Client: My target is a type II toxin-antitoxin system RelE/ParE family toxin from Moorena: MTFSMQKSALFMRQWRDYAQNYKNRAGVDVAERFIAAVEQALDFIKNNPYACALYDAGEGYEDLQVYQFRKWRLQGFPHAVLFRLEDNATILVEVLYAHKMHIPSRLMSDMEGI

The starting design is an 86-residue minibinder: SLRRRFRRLLRRQRRLHRRYAAAYRRLAALGILDPDDYEDEVFRYEFNQDGDVNFDDPDAARNVIQLLEDFEDELQDAYDDLMDML

Backbone model:
Amino acid sequence: MTFSMQKSALFMRQWRDYAQNYKNRAGVDVAERFIAAVEQALDFIKNNPYACALYDAGEGYEDLQVYQFRKWRLQGFPHAVLFRLEDNATILVEVLYAHKMHIPSRLMSDMEGI
Amino acid sequence: SLRRRFRRLLRRQRRLHRRYAAAYRRLAALGILDPDDYEDEVFRYEFNQDGDVNFDDPDAARNVIQLLEDFEDELQDAYDDLMDML
């Protein structure tokens, strides 16, 4: 099955902001590795969306279950891509979060903003 | 099972990763490598998908296992490069 991939405006802004922050703090080489790590994660997701387990946000966040998010971490960086699948073989890449965030509360807030 | 194979490979990769981190610290203590880069360089070679793999799809699980094997090869090369500096 061939999947199409759509990336949200929020995801694209987060990707850009994290890359710029790495460039400012650690230099161009680290920022380029970060950009490549995101691209590798997206490529893996596109080819293997079901290899990524359903995300369990835990008690108190059951409203998120309707979205059926899946999570995939970047290799070599402390971030994760959260995405979901639609019935028409479309992958919706919604957000890029740092591991230190409390993902369930941030995700709830961001999905309320749509 | 693919889950058991994955966990066995992951344990092996984690042992190699610990050796890589230790080699980096030795080189940083010798002034050969920059200690300010340690956290980023060590984390670069950590495989961090342990809890995110869906083993109910065996073809996808095999692709993750292949990814882990390829990553271990990259880590082995990086470790060998550090040991050559010692």

Where do they meet?

Consultant: The binder's helix 2 lies against target R33 and the G76 to P78 loop. The binder loop that follows runs along target K71 to Q75 and Y50 to A53, and helix 3 covers target F44, N48 and W72. All the structures and outcomes we discuss are computed, not measured.

Client: The first trial is F71N, in helix 3, where the phenylalanine only grazes target Q75. What happens?

Consultant: It ranks about the same, so the starting design remains the current lead. The asparagine also just brushes Q75, which suggests that the ring contributes little in this design.

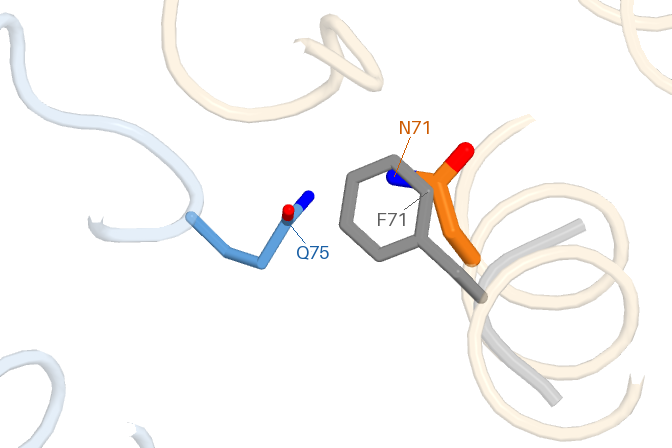
Binder mutation F71N near target Q75, with the old side chain in gray, the new one in orange and the target in blue. In every panel, a dashed line is a polar contact in that particular model; a bond that most other predictions lack is treated as absent in the text.

Client: What about E41Q? That helix 2 glutamate has no steady contact with the target.

Consultant: Predicted affinity is essentially unchanged, and the mutation is not kept. Glutamine finds no lasting partner either, so removing the charge seems to cost nothing here.

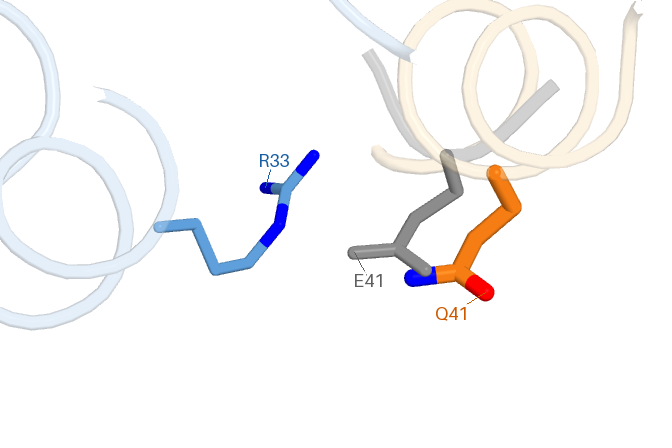
E41Q on the binder, shown with target R33.

Client: Binder N54, in the loop, hydrogen-bonds to the backbone of target Y50, pairs backbone to backbone with A51, and rests on A51 and A53. How does N54K do?

Consultant: It ranks worse and is dropped. The variant has no reliable pose, so its contacts are unknown. A short amide suits hydrogen bonding to a nearby backbone, and a long, charged lysine probably cannot reproduce that geometry.

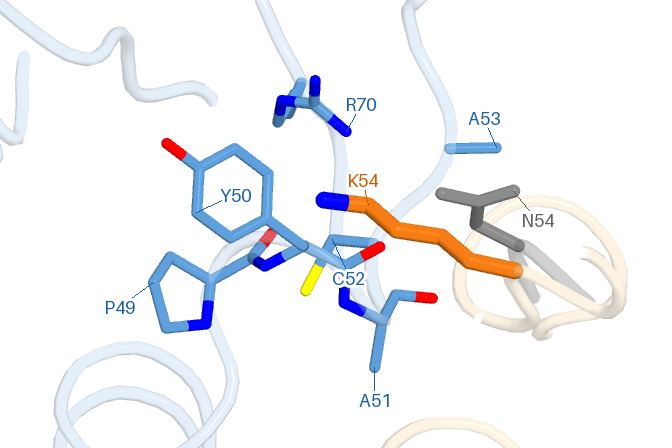
N54K laid onto the earlier design's pose, beside target Y50, A51 and A53.

Client: Then comes D40Y/N63A. Binder D40, in helix 2, has no stable contact, while N63, in helix 3, touches and hydrogen-bonds to target N48.

Consultant: Predicted affinity rises, and this variant becomes the current lead. Y40 lies against target A26 and V30 and makes a backbone hydrogen bond to R33. A63 gives up target N48 and sits against F44. Both add nonpolar contact, a plausible source of the gain, but the trial cannot say which mutation deserves the credit.

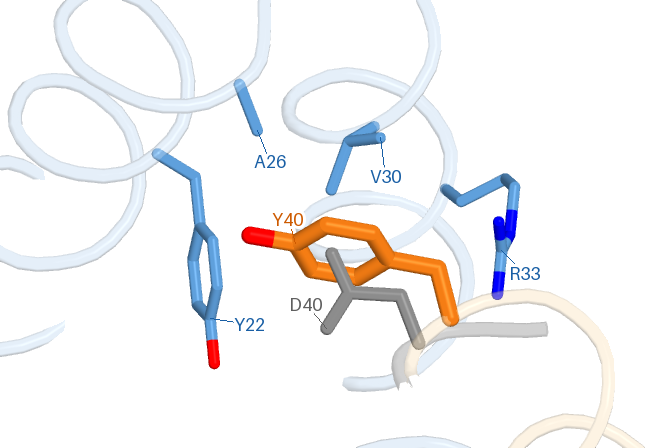
D40Y with target Y22, A26, V30 and R33.

Client: Binder F43, in helix 2, sits against target G76, F77 and P78. What does F43Y do?

Consultant: The ranking hardly moves, and F43 stays. Tyrosine covers the same residues, so its added hydroxyl appears to be tolerated without supplying anything useful.

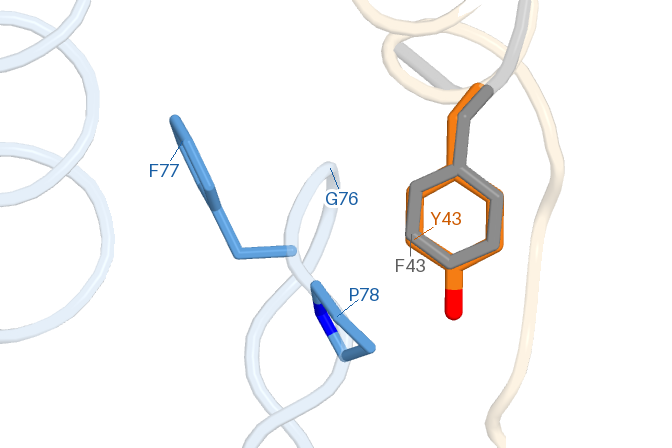
F43Y beside target G76, F77 and P78.

Client: And Y40F/N54H? Binder Y40 touches target A26, V30 and R33, and N54 holds the stretch from target Y50 to A53.

Consultant: The pair ranks worse than the current lead, and neither mutation is kept. No dependable pose emerges. I suspect the histidine, since replacing N54 also hurts in N54K, but the loss of the tyrosine hydroxyl cannot be ruled out.

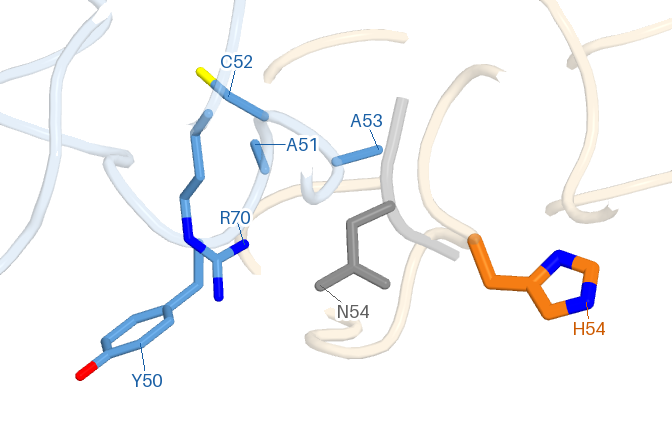
N54H laid onto the earlier design's pose, near target Y50, A51 and A53.

Client: Binder V64, in helix 3, nestles against target F44 and W72. How does V64M fare?

Consultant: Predicted affinity falls, so valine stays. The binder cannot be placed with confidence. Methionine is still hydrophobic, so the trouble may be shape: a longer chain replaces a compact, branched one beside those aromatic rings.

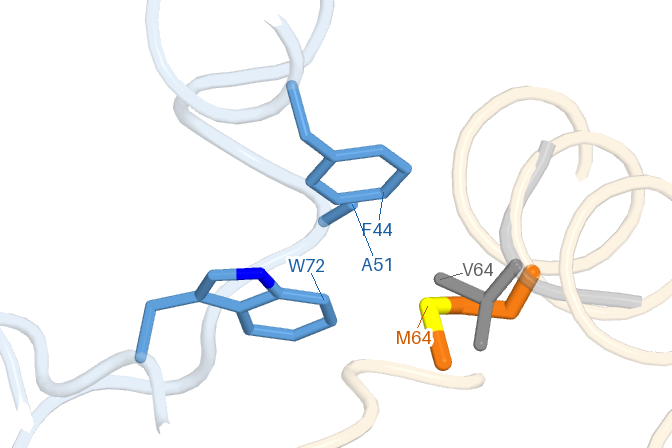
V64M with target F44, A51 and W72.

Client: The binder's own N48, in the loop, leans on target R73 and makes a backbone hydrogen bond to it. It also hydrogen-bonds to Q75 and the backbone of L74. What about N48V?

Consultant: That ranks worse and is set aside. There is no trustworthy pose to inspect, but valine's side chain cannot form hydrogen bonds, so losing the amide's polar contacts is a likely cause.

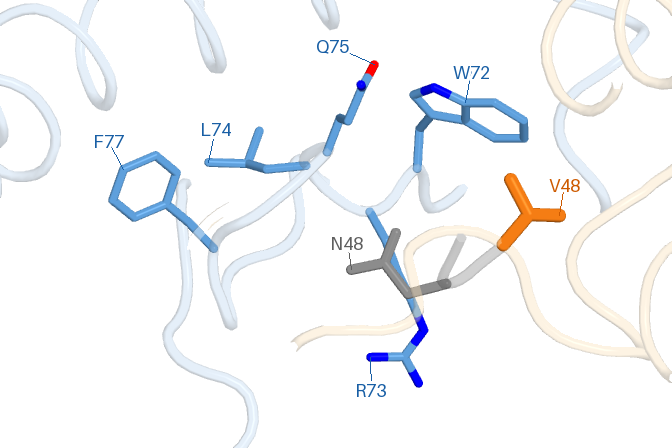
N48V among target R73, L74, Q75 and F77.

Client: What if the valine against target F44 and W72 becomes aromatic, with V64Y?

Consultant: Predicted affinity falls steeply, and the current lead stands. The variant has no convincing placement on the target. A large, rigid ring with a polar tip probably fits poorly in the nonpolar space that valine occupies.

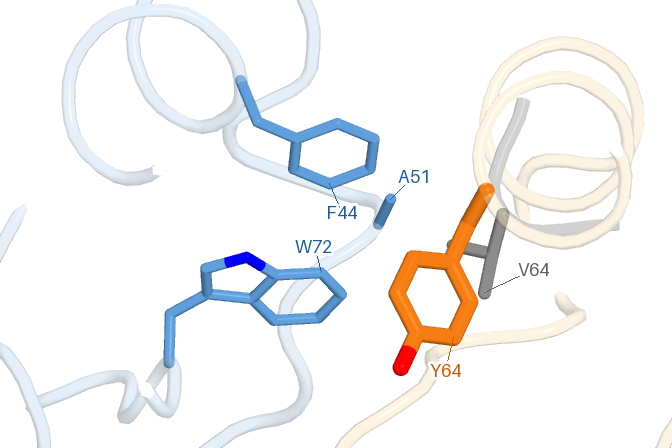
V64Y beside target F44, A51 and W72.

Client: How about N48E, replacing the binder amide that contacts target R73, L74 and Q75 with an acid?

Consultant: It ranks worse, so N48 remains. Glutamate keeps the packing and backbone hydrogen bond with R73 and adds a salt bridge to it, but the bonds to L74 and Q75 disappear. An amide can donate hydrogen bonds and a carboxylate cannot, which may matter more here than pairing charges.

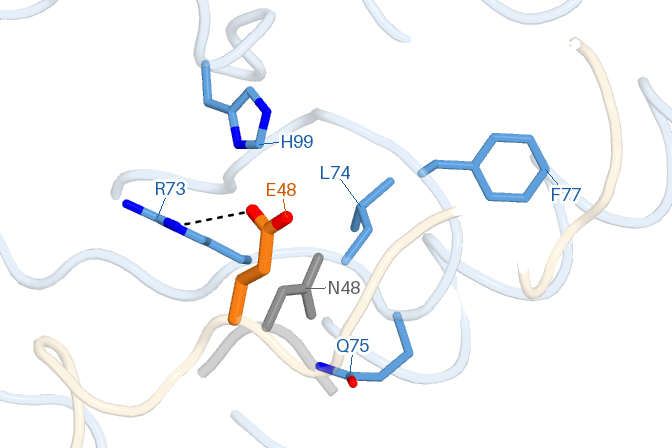
N48E with target R73, L74, Q75 and F77.

Client: Binder F47, in the loop, rests on target Q75. What comes of F47T?

Consultant: Predicted affinity falls, and phenylalanine is retained. Threonine scarcely reaches Q75, and binder V53 also loses its contact with target W72. The broad ring may therefore help seat the wider loop as well as cover Q75.

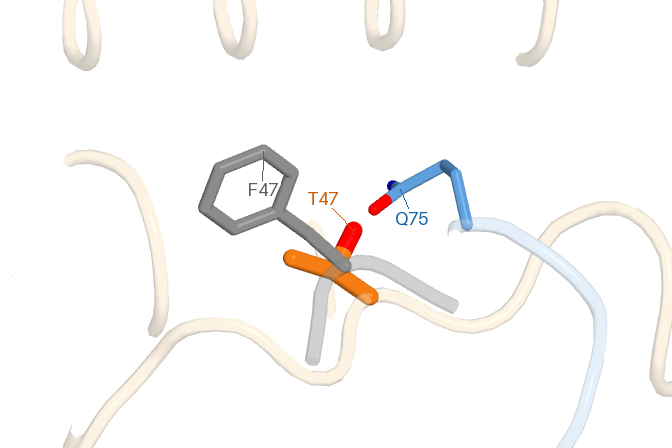
F47T next to target Q75.

Client: F43M changes the binder ring lying on target G76, F77 and P78. What is the result?

Consultant: It ranks better, so F43M joins D40Y/N63A in the current lead. Methionine keeps F77 and P78 but leaves G76. Elsewhere, binder N48 gains a hydrogen bond to the backbone of target F77, and binder F71 settles onto target Q75. A flexible chain may let neighboring residues approach more closely than either aromatic ring does.

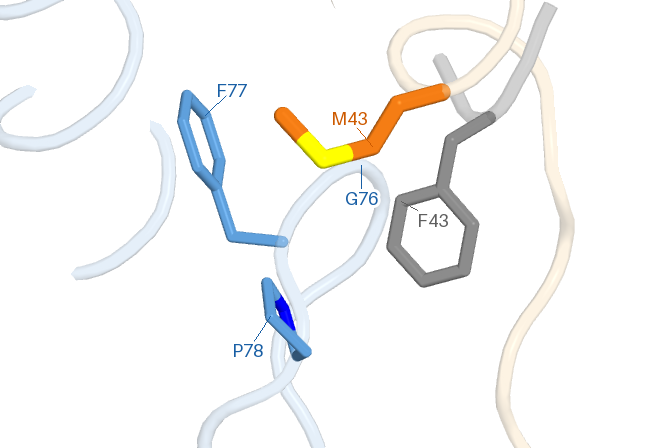
F43M against target G76, F77 and P78.

Client: Binder A60, in helix 3, touches target A51. What does A60G do?

Consultant: Predicted affinity rises sharply, and the mutation is carried into the current lead. Glycine itself only skims target F44, N48 and A51, but binder D57 now lies against target Y50 and hydrogen-bonds to the backbone of A51. Removing the methyl group probably lets this part of the binder move closer, outweighing glycine's usual cost to a helix.

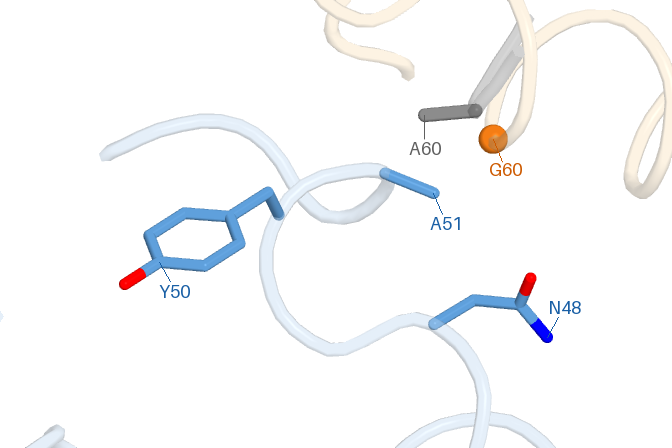
A60G with target N48, Y50 and A51.

Client: In this lead, binder V64 still contacts target F44 and W72. How does V64F compare?

Consultant: It ranks worse and is not adopted. The ring touches both residues, and contacts appear between binder D52 and target R73 and between binder D57 and target A51. However, binder A63 comes away from F44. The extra bulk may shift helix 3, so added contacts need not mean a better fit.

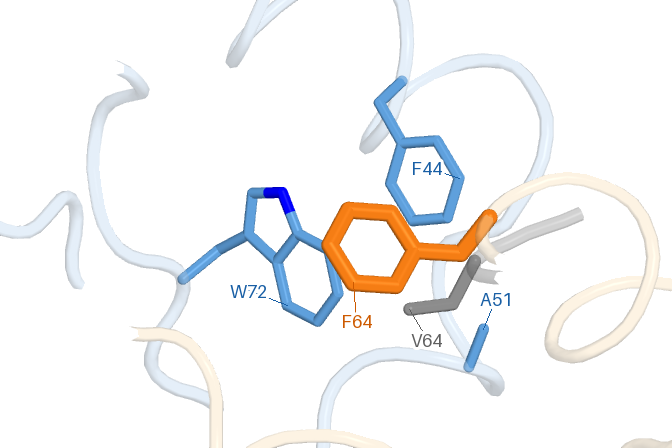
V64F near target F44, A51 and W72.

Client: What about M43N/V64R? Binder M43 lies on target F77 and P78, and V64 on F44 and W72.

Consultant: This variant ranks far worse, and both mutations are discarded. N43 only brushes target G76, while R64 still lies against F44 and W72. The binder loop rearranges its contacts: among other changes, D50 gains a salt bridge to target R73, while F47 loses target Q75 and D52 loses target W72. Putting polar groups on both nonpolar patches probably hurts, though their separate effects are unknown.

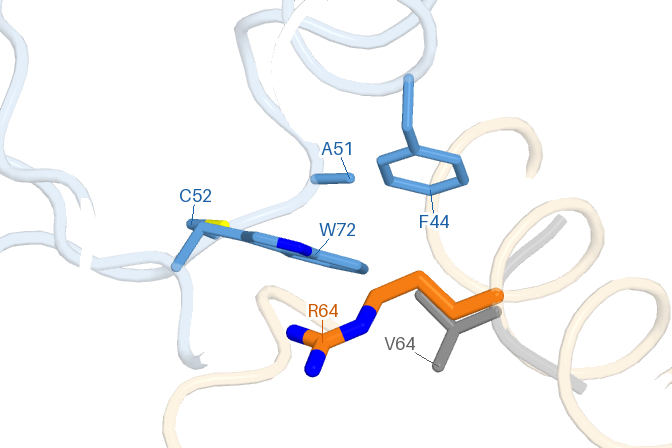
V64R with target F44, A51, C52 and W72.

Client: Binder G60 makes only glancing contact with target F44, N48 and A51. What happens with G60L?

Consultant: There is a large fall in predicted affinity, so glycine stays. No reliable pose is found. With glycine ranking above alanine and leucine far below glycine, the simplest reading is that there is very little room for a side chain.

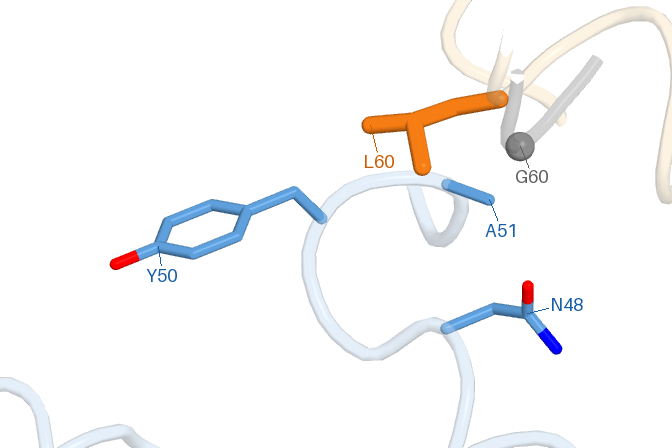
G60L beside target N48, Y50 and A51.

Client: D57K reverses a charge in the binder loop, where the aspartate touches target Y50 and bonds to the backbone of A51. How does it rank?

Consultant: About level with the current lead, which keeps D57. Lysine stays against Y50 but loses the A51 bond, while binder E46 gains a backbone-to-backbone hydrogen bond with target G76. These changes may offset each other, or the A51 bond may simply matter little.

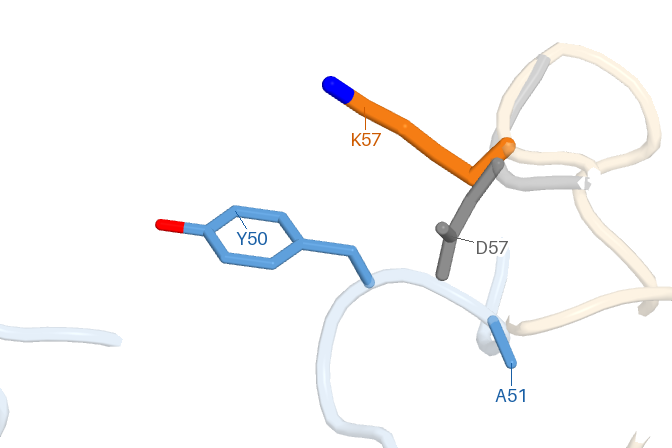
D57K with target Y50 and A51.

Client: In the current lead, binder E41 forms a salt bridge with target R33. What does E41D do?

Consultant: Predicted affinity holds steady, and E41 is kept. The shorter aspartate hardly reaches R33, which suggests that this salt bridge adds little.

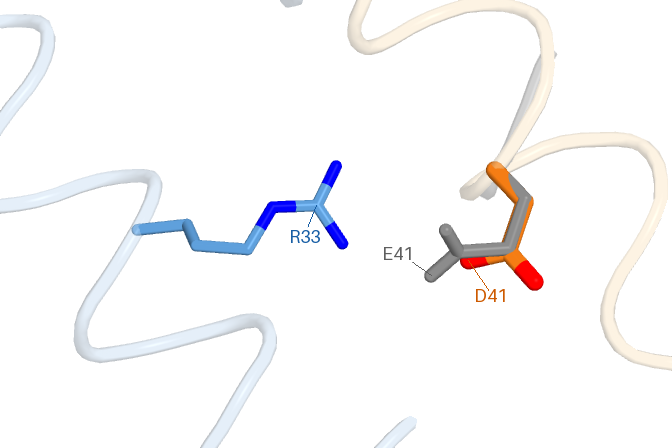
E41D near target R33.

Client: Which design is best overall?

Consultant: The one carrying D40Y/F43M/A60G/N63A. It ranks far better than the start, and its interface is predicted with confidence. Its sequence is: SLRRRFRRLLRRQRRLHRRYAAAYRRLAALGILDPDDYEYEVMRYEFNQDGDVNFDDPDGARAVIQLLEDFEDELQDAYDDLMDML

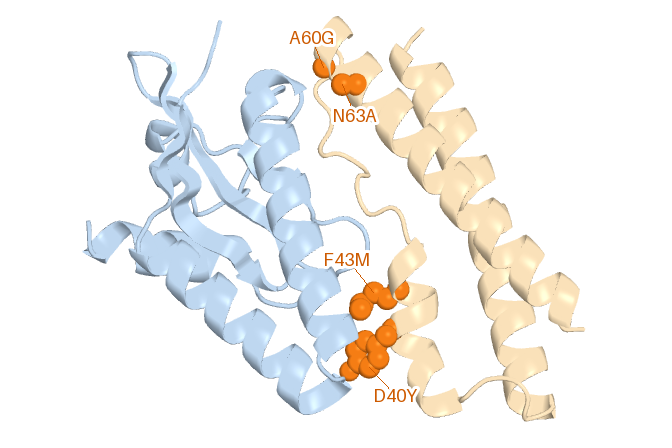
The whole final complex, with the target in pale blue, the binder in pale orange and the side chains that differ from the start as orange spheres.

Client: So what does this target want from a binder?

Consultant: The predictions favor a loop that hydrogen-bonds to the target's backbone, flanked by closely fitting nonpolar residues. In that loop, they favor short amides at binder N48, facing target R73 to F77, and N54, facing Y50 to A53, plus a ring at F47 over target Q75.

On binder helix 3, they favor small residues: glycine at 60 and compact valine at 64, against target F44 and W72. On helix 2, flexible methionine at 43 suits target F77 and P78. Binder Y40 and A63 are favored as a pair, while positions 41, 57 and 71 tolerate the mutations tried.

They argue against bulk at binder positions 60 and 64, replacing either loop asparagine, shrinking F47, and making 43 and 64 polar together. The salt bridges to target R33 and R73 seen at binder positions 41 and 48 appear to count for less than close fit and hydrogen bonds to the backbone.